HicA toxin from Bradyrhizobium: trials of mutations in a nanobody binder

The target is the HicA toxin of a toxin-antitoxin system from Bradyrhizobium, possibly a single domain of it.

Target sequence: MHKQKKPAAELEEIVKQRIGAGDFKVTVHRNPETGWHATIYGRQPAEVHRCQIMAETVVAELCQHYDLAD

Starting nanobody, the first template: QVQLVESGGGLVQAGGSLRLSCAASGRTDDINIMGWFRQAQGKEREFVATIYAIDDSTYYTNSVKGRFTISRDDATNTVYLQMNSLKPEDTAIYYCAATDWYTIYLPDRPSLYDYWGQGTQVTVSS

Predicted structure:
């Protein structure tokens, strides 16, 4: 089934909104296993660990519908 | 407001060694990650190695694993890059970088680093 391609900035915004409020960035990059994944950057290590777990769940769902555009 | 000063660069024969130093000063308490990048003439700045302040975890780009070692001295806020078995391909300007951002995954993109040194030239002759 053909997946819709989205630019990195759009995927980053979707992931950030699904995680919710917080002082963190999302960056998206190509991943050989799943096509793309998201990395969380923040200033508080404990918050980053929690947000990264949430991001992995969100990305697993999004990868079923979206690919990272070239 | 963080200042980084590199030292230790120079000219060395292939197979030789150099040790780079990066002294951090200013408001260093919030720095989570320090590392080294390099830029060869005509190429983009590329990731070399990082060290995390919280637990001294280290990461390396593949082409330097086993040859380069990054280390940190807590007391002096100084980071070192021990470079062994140098090859002509290692010739570049080496930059120290630091950020108060934290991530679980490898922070290999230059855009994630807020503070940069002026660079030190490493030239490896064949």
């Amino acid at each position: 089934m053909h997946k819709q391609k989205k630019p990195a900035a759009e995927l980053e915004e979707i992931v950030k909104q699904r995680i919710g409020a917080g002082d963190f960035k999302v960056t998206v990059h190509r991943n050989p296993e799943t096509g793309w994944h998201a990395t969380i950057y923040g200033r508080q290590p404990a918050e980053v660990h929690r947000c990264q777990i949430m991001a992995e769940t969100v990305v697993a769902e999004l990868c079923q519908h979206y690919d990272l555009a070239d | 407001q963080v200042q980084l000063v590199e030292s230790g660069g120079g000219l060395v024969q292939a197979g030789g060694s150099l040790r780079l130093s990066c002294a951090a000063s200013g408001r260093t308490d919030d720095i989570n990650i320090m590392g080294w990048f390099r830029q060869a003439q005509g190429k983009e700045r590329e990731f070399v190695a990082t060290i995390y302040a919280i637990d001294d975890s280290t990461y390396y780009t593949n082409s330097v694993k086993g040859r380069f070692t990054i280390s940190r001295d807590d007391a002096t806020n100084t980071v070192y890059l021990q470079m062994n078995s140098l090859k002509p391909e290692d010739t570049a300007i080496y930059y120290c970088a630091a950020t108060d951002w934290y991530t679980i995954y490898l922070p290999d993109r230059p855009s994630l680093y807020d503070y940069w040194g002026q660079g030190t030239q490493v030239t490896v002759s064949s």

The structures and binding effects described here are computed predictions, not laboratory measurements. Residues are numbered sequentially along each chain.

The first trial makes the mutation Y102->N in CDR3 of the binder. In the template, Y102 shares a backbone-backbone hydrogen bond with target G42, lies against P45, V48 and H49 on a target helix, and hydrogen-bonds to H49 through its side chain. The variant is a far poorer predicted binder, so the template stays. No reliable placement emerges for N102, leaving its contacts unknown. Asparagine is small and has no aromatic ring, so it probably cannot cover the helix as tyrosine does.

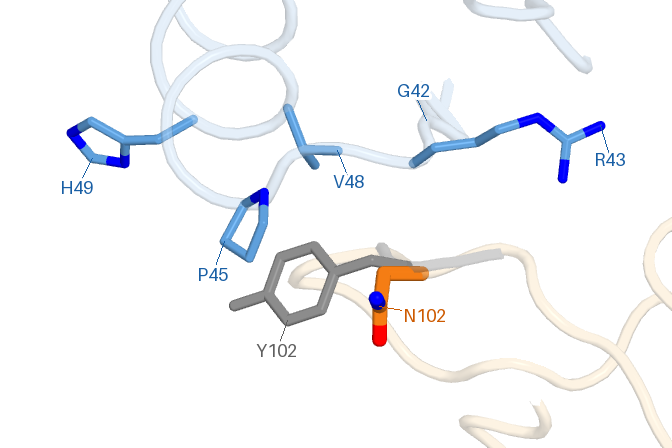
Y102->N in close-up, with the old side chain in gray, the new one in orange and target residues G42, R43, P45, V48 and H49 in blue. Throughout, dashed lines are the polar contacts of just the one model drawn; a bond that most other predictions lack is treated as absent in the text.

Trial 2 turns to the neighboring CDR3 residue with D100->E. D100 forms a salt bridge with R43, a positively charged residue in a target loop. The variant is predicted to bind more tightly and becomes the new template. E100 keeps the salt bridge, so the type of contact does not change. Glutamate carries the same charge on a longer side chain, and that extra reach may suit R43 better.

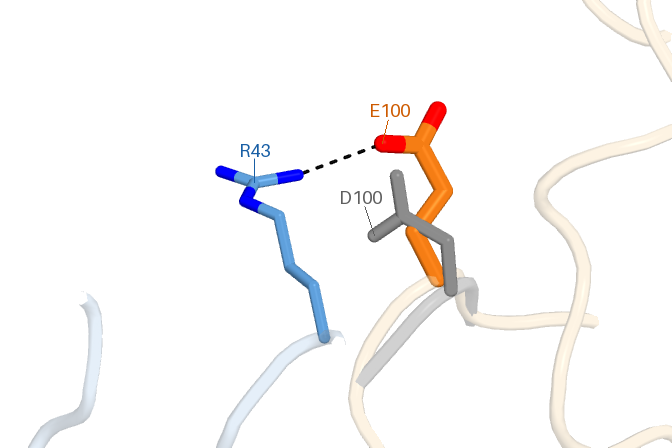
D100->E in close-up, with target residue R43.

Trial 3 combines E100->Q/Y102->N/Y105->F. E100 holds the salt bridge with R43, and Y102 has the G42, helix and H49 contacts described above. Y105, also in CDR3, packs on target residues H37, T39 and Q52 and hydrogen-bonds to E56. The triple mutant ranks far lower in the predictions, and the template is kept. Q100 still hydrogen-bonds to R43 but without a charge, N102 keeps only the backbone bond to G42, and F105 still covers T39 and Q52 but no longer bonds to E56. Elsewhere, binder residues N32, I54 and T103 lose contacts with R43, P45 and I40, while W101 and I104 gain some with D23, F24 and V48. The lost polar and aromatic contacts plausibly outweigh the gains, though the trial cannot divide the blame.

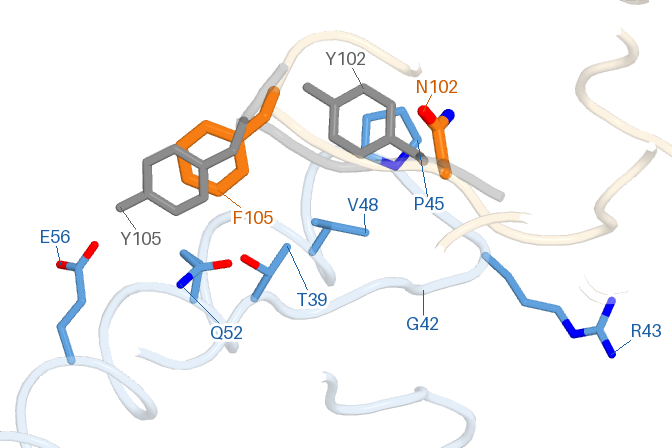
Y102->N and Y105->F in close-up, with target residues T39, G42, R43, P45, V48, Q52 and E56.

Trial 4 makes D29->S/S57->A/P107->R, spread over CDR1, CDR2 and CDR3. None of the three original residues has a steady contact with the target. The variant is a better predicted binder, and all three mutations enter the template. The new residues make no steady contact either; the one change seen at the interface is that L106 of the binder now packs on target T39. The contacts do not explain the gain, nor do they show which mutation matters.

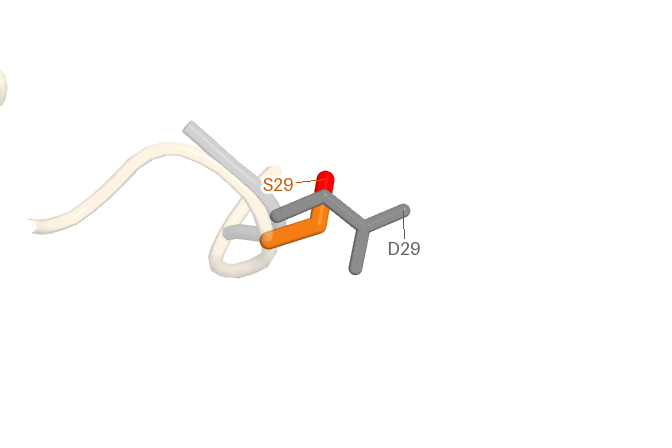
D29->S in close-up, with no target residue near enough to be drawn.

Trial 5 tests W101->Y/Y102->W/L106->G, all in CDR3. W101 lies over target residues K25, Y41, G42 and R43; Y102 has its established contacts; L106 packs on H29, T39 and Y41, on the target's strands. The variant is predicted to bind far more weakly, and the template stands. Y101 covers the same four residues as tryptophan did, and W102 keeps the G42 bond and the helix packing but not the hydrogen bond to H49. G106 has only a faint contact with T39. R109 of the binder picks up H29, while N32, I54 and Y105 lose contacts with R43, P45 and E56. The loss of leucine's bulk and of several polar contacts may explain the drop, but the three mutations cannot be separated.

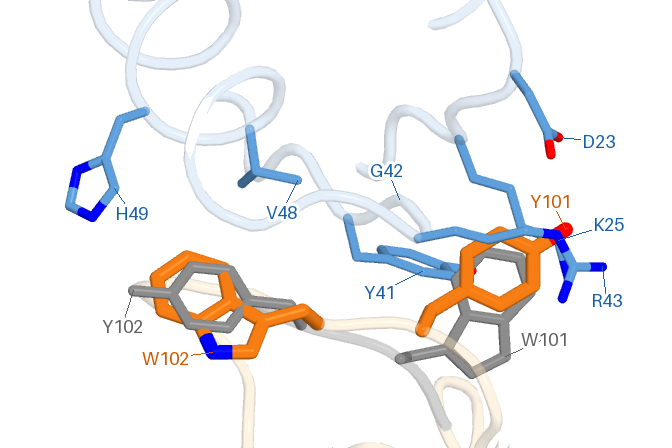
W101->Y and Y102->W in close-up, with target residues D23, K25, Y41, G42, R43, V48 and H49.

Trial 6 is a single mutation in CDR1, N32->D. The side chain of N32 hydrogen-bonds to the backbone of target R43. This variant ranks far lower in the predictions, so N32 is retained. D32 is left with a marginal contact to R43, and the hydrogen bond is gone. Aspartate is about the size of asparagine but negatively charged, which suggests that this spot needs the neutral amide.

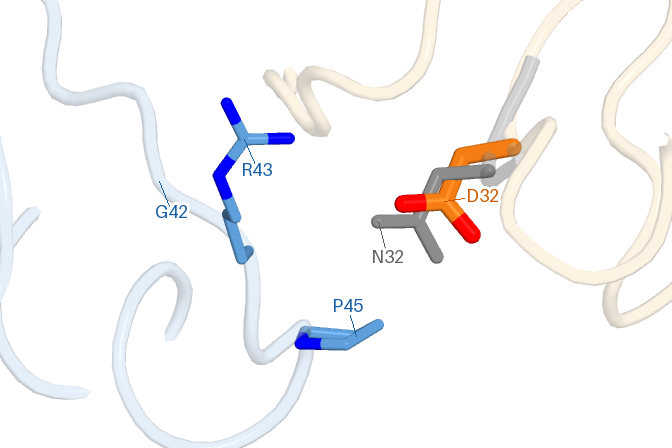
N32->D in close-up, with target residues G42, R43 and P45.

Trial 7 brings together E100->Q/W101->E/T103->W. E100 has the salt bridge with R43, W101 covers K25, Y41, G42 and R43, and T103 packs on Y41 while its side chain hydrogen-bonds to the backbone of I40. The result is a far poorer predicted binder, and the template is unchanged. The model cannot place the new residues with confidence. Swapping a large aromatic for a small charged residue at 101, and the reverse in size at 103, probably disturbs the fit, but no single mutation can be held responsible.

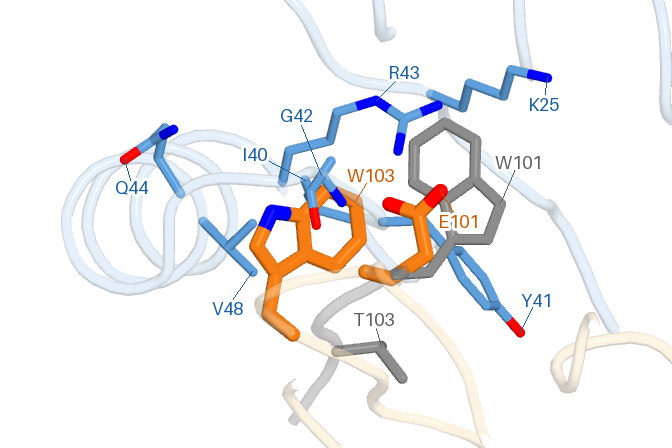
W101->E and T103->W laid onto the earlier design's pose, with target residues K25, I40, Y41, G42, R43, Q44 and V48.

Trial 8 makes Y102->L/I104->V/L106->E. Y102 anchors to G42 and the helix, I104 packs on H49 and Q52 of that helix, and L106 packs on H29, T39 and Y41. Predicted binding is much weaker, and the mutations are dropped. Again no trustworthy pose is found. Leucine at 102 is greasy but has neither an aromatic ring nor a hydroxyl, and glutamate at 106 puts a charge where a nonpolar side chain sat; either could contribute.

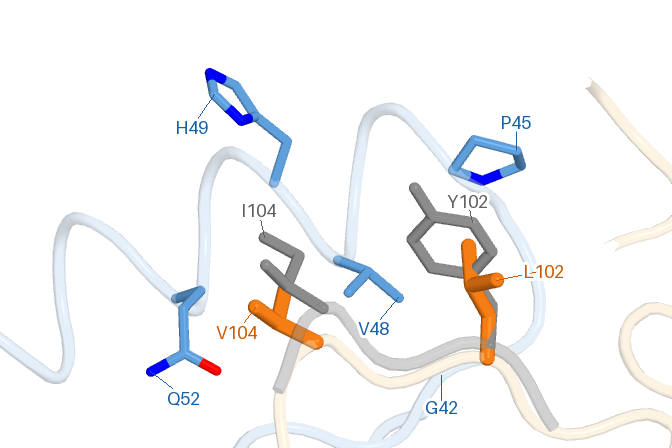
Y102->L and I104->V in close-up, with target residues G42, P45, V48, H49 and Q52.

Trial 9 pairs a CDR1 mutation with two in CDR3: N32->Y/W101->K/Y102->V. The original residues supply, in turn, the hydrogen bond to the R43 backbone, the cover over K25, Y41, G42 and R43, and the contacts with G42, P45, V48 and H49. The triple mutant ranks far lower in the predictions, leaving the template as it was. Its contacts cannot be read, as the modelled placement is unreliable. One likely problem is K101, which brings a positive charge toward a patch that already holds K25 and R43.

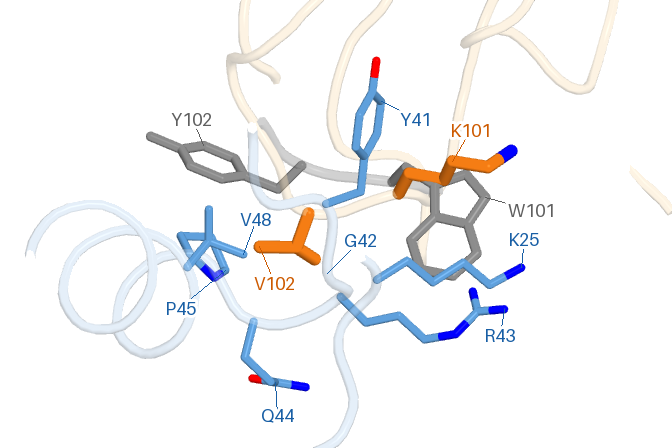
W101->K and Y102->V laid onto the earlier design's pose, with target residues K25, Y41, G42, R43, Q44, P45 and V48.

Trial 10 changes E100->G/I104->V/L106->Q. At stake are the salt bridge with R43, the packing on H49 and Q52, and the packing on H29, T39 and Y41. The variant is predicted to bind about as well as the template, which is kept. G100 hydrogen-bonds to R43 through its backbone, V104 has only a slight contact with H49, and Q106 still packs on H29 and T39. The new backbone bond may partly make up for the lost salt bridge, though gains and losses among the three could also be canceling out.

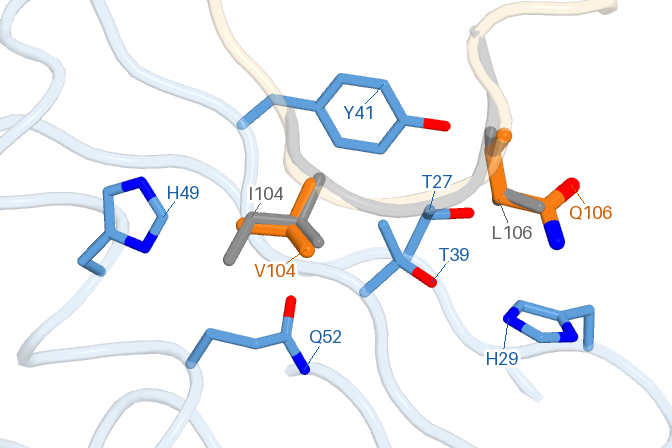
I104->V and L106->Q in close-up, with target residues T27, H29, T39, Y41, H49 and Q52.

Trial 11 isolates position 105 with Y105->L. Y105 packs on T39 and Q52 and hydrogen-bonds to E56. The leucine variant is a poorer predicted binder, and the tyrosine stays. L105 still packs on T39 but loses both Q52 and E56. Leucine has no polar group with which to replace the bond to E56, which probably accounts for at least part of the decline.

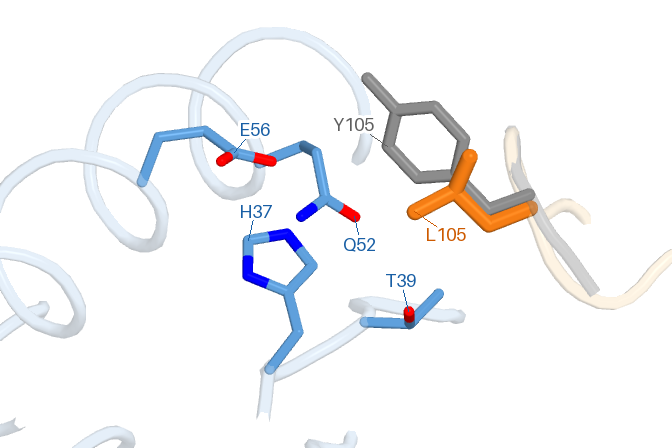
Y105->L in close-up, with target residues H37, T39, Q52 and E56.

Trial 12 introduces Y102->T/T103->D/Y105->W. Y102 and Y105 hold the contacts already described, with H49 and E56 as their side-chain hydrogen-bonding partners, and T103 packs on Y41 and bonds to the I40 backbone. Predicted binding falls sharply, and the template does not change. None of the new residues has a dependable placement. The small threonine at 102 probably leaves much of the helix surface uncovered, but the other two mutations may share the blame.

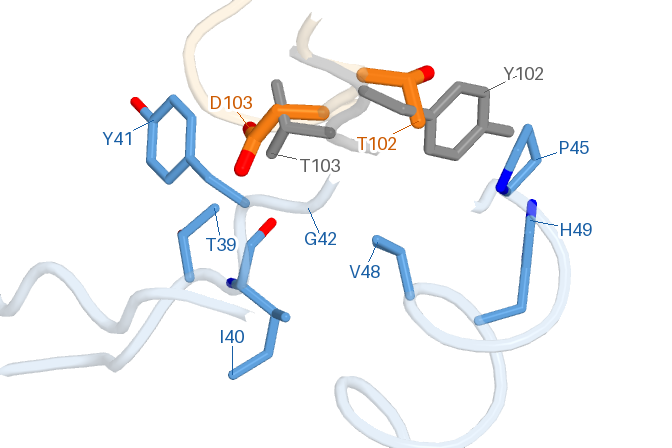
Y102->T and T103->D laid onto the earlier design's pose, with target residues T39, I40, Y41, G42, P45, V48 and H49.

Trial 13 returns to CDR1 with N32->T, again replacing the residue whose side chain bonds to the R43 backbone. It ranks lower in the predictions, though the drop is smaller than with aspartate, and N32 remains. T32 has no lasting contact with the target. Threonine is polar but shorter, so it may simply fail to reach.

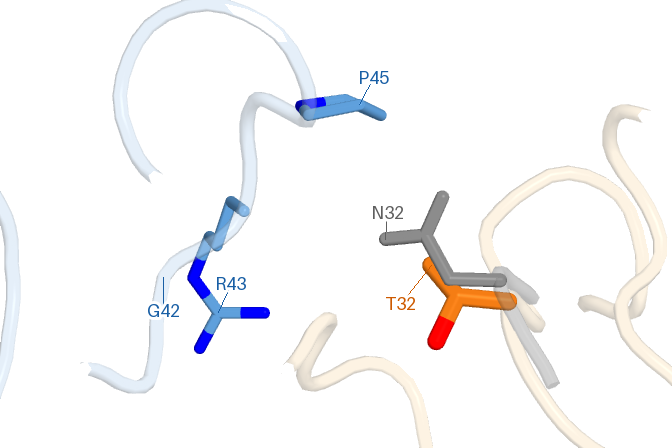
N32->T in close-up, with target residues G42, R43 and P45.

Trial 14 makes Y105->H, testing a smaller aromatic ring against T39, Q52 and E56. The variant is predicted to bind more weakly, and the template holds. H105 still packs on T39 and Q52, but the hydrogen bond to E56 is missing. With the packing retained, that missing bond is the likeliest cause.

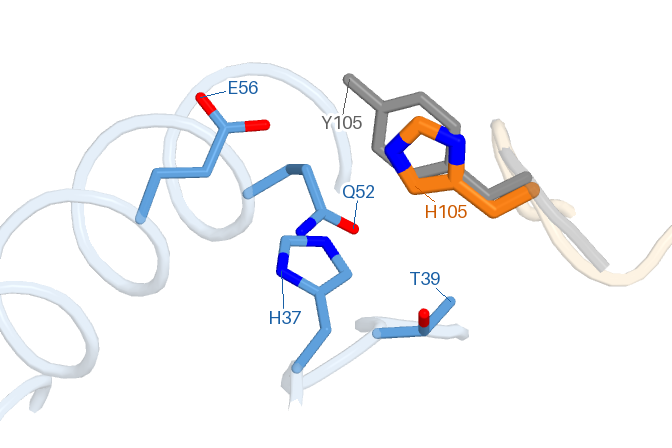
Y105->H in close-up, with target residues H37, T39, Q52 and E56.

Trial 15 is I104->L, a swap between two nonpolar side chains of equal size at the residue that packs on H49 and Q52. Its predicted binding is essentially level with the template's, which is retained. L104 touches the same two residues, so the change of shape seems to matter little.

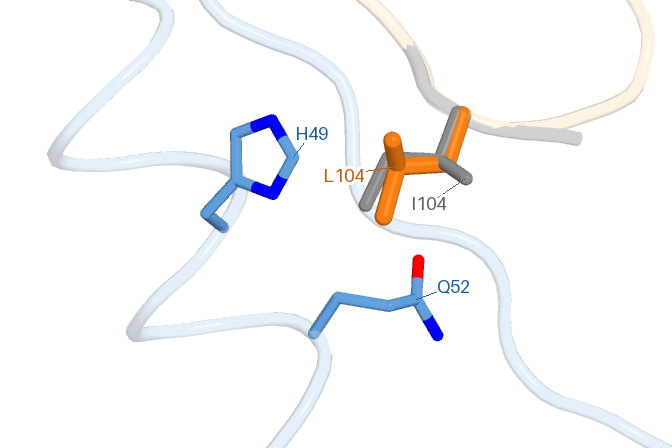
I104->L in close-up, with target residues H49 and Q52.

Trial 16 makes Y102->M, putting a long, flexible nonpolar side chain in place of the tyrosine that meets G42, P45, V48 and H49. The variant is a far poorer predicted binder, and Y102 stays. M102 keeps the backbone bond to G42 and the packing on all three helix residues; only the hydrogen bond to H49 disappears. Methionine lacks both the hydroxyl and the aromatic ring, and their loss is the probable reason.

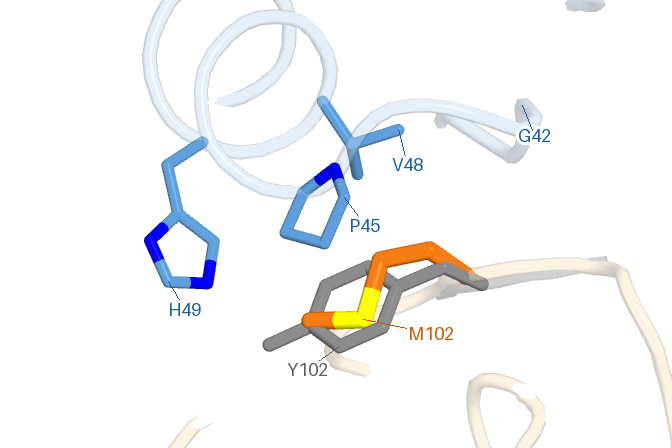
Y102->M in close-up, with target residues G42, P45, V48 and H49.

Trial 17 trims a CDR3 side chain with L112->V. L112 packs on target Y41. The shorter side chain gives a much weaker predicted binder, and the template is left as it was. V112 makes no steady contact with the target, so valine is probably too short to reach Y41.

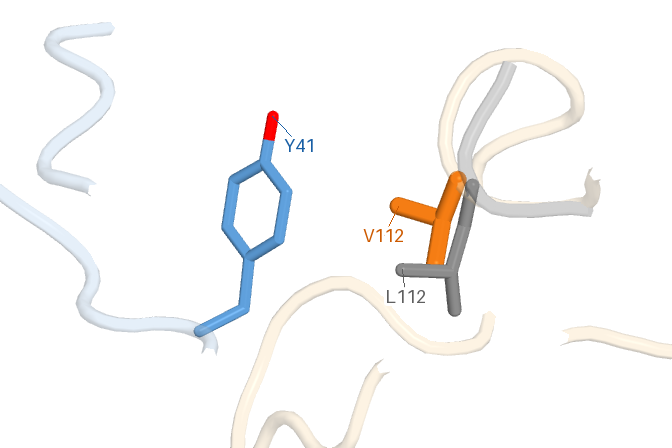
L112->V in close-up, with target residue Y41.

The best design overall is therefore the one in place since trial 4, carrying D29->S/S57->A/D100->E/P107->R. It is predicted to bind far more tightly than the starting nanobody, and its modelled interface is held with moderate confidence.

Final design: QVQLVESGGGLVQAGGSLRLSCAASGRTSDINIMGWFRQAQGKEREFVATIYAIDDATYYTNSVKGRFTISRDDATNTVYLQMNSLKPEDTAIYYCAATEWYTIYLRDRPSLYDYWGQGTQVTVSS

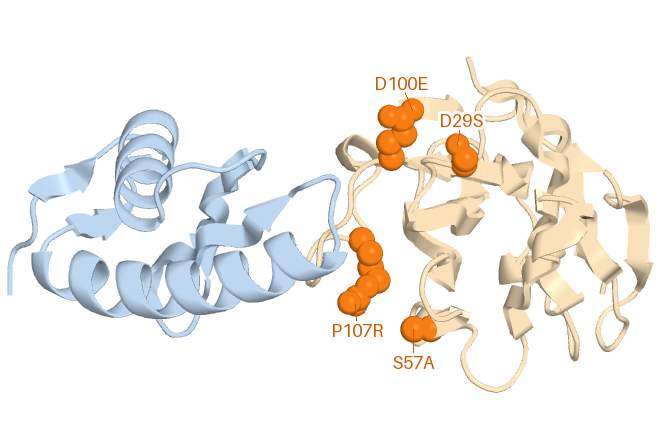
The whole final complex, with the target in pale blue, the binder in pale orange and the side chains that differ from the start as orange spheres.

For this target, the predictions favor a CDR3 that combines aromatic cover with well-placed polar groups. Position 102 is the clearest case: tyrosine packs on P45, V48 and H49 and bonds to H49, and both asparagine and methionine fare far worse as single mutations. Position 105 also favors tyrosine, whose hydrogen bond to E56 is lost with leucine or histidine even where packing survives. Position 112 needs the full length of leucine to reach Y41, and position 32 favors asparagine for its bond to the R43 backbone, with aspartate a worse choice than threonine.

Other positions are looser or less certain. Opposite R43, glutamate at 100 is favored over aspartate, yet a variant with glycine there holds level alongside two other mutations, so the salt bridge may not be essential. Position 104 accepts leucine, and perhaps valine, while 106 may tolerate glutamine in place of leucine. W101 and T103 make broad contacts with the target, but they were changed only in combinations that did far worse, so their own importance is unproven. The gain from S29, A57 and R107 belongs to the three together and has no clear explanation in the contacts. What the predictions most advise against is giving up the tyrosine at 102, shortening L112, or placing a negative charge at 32.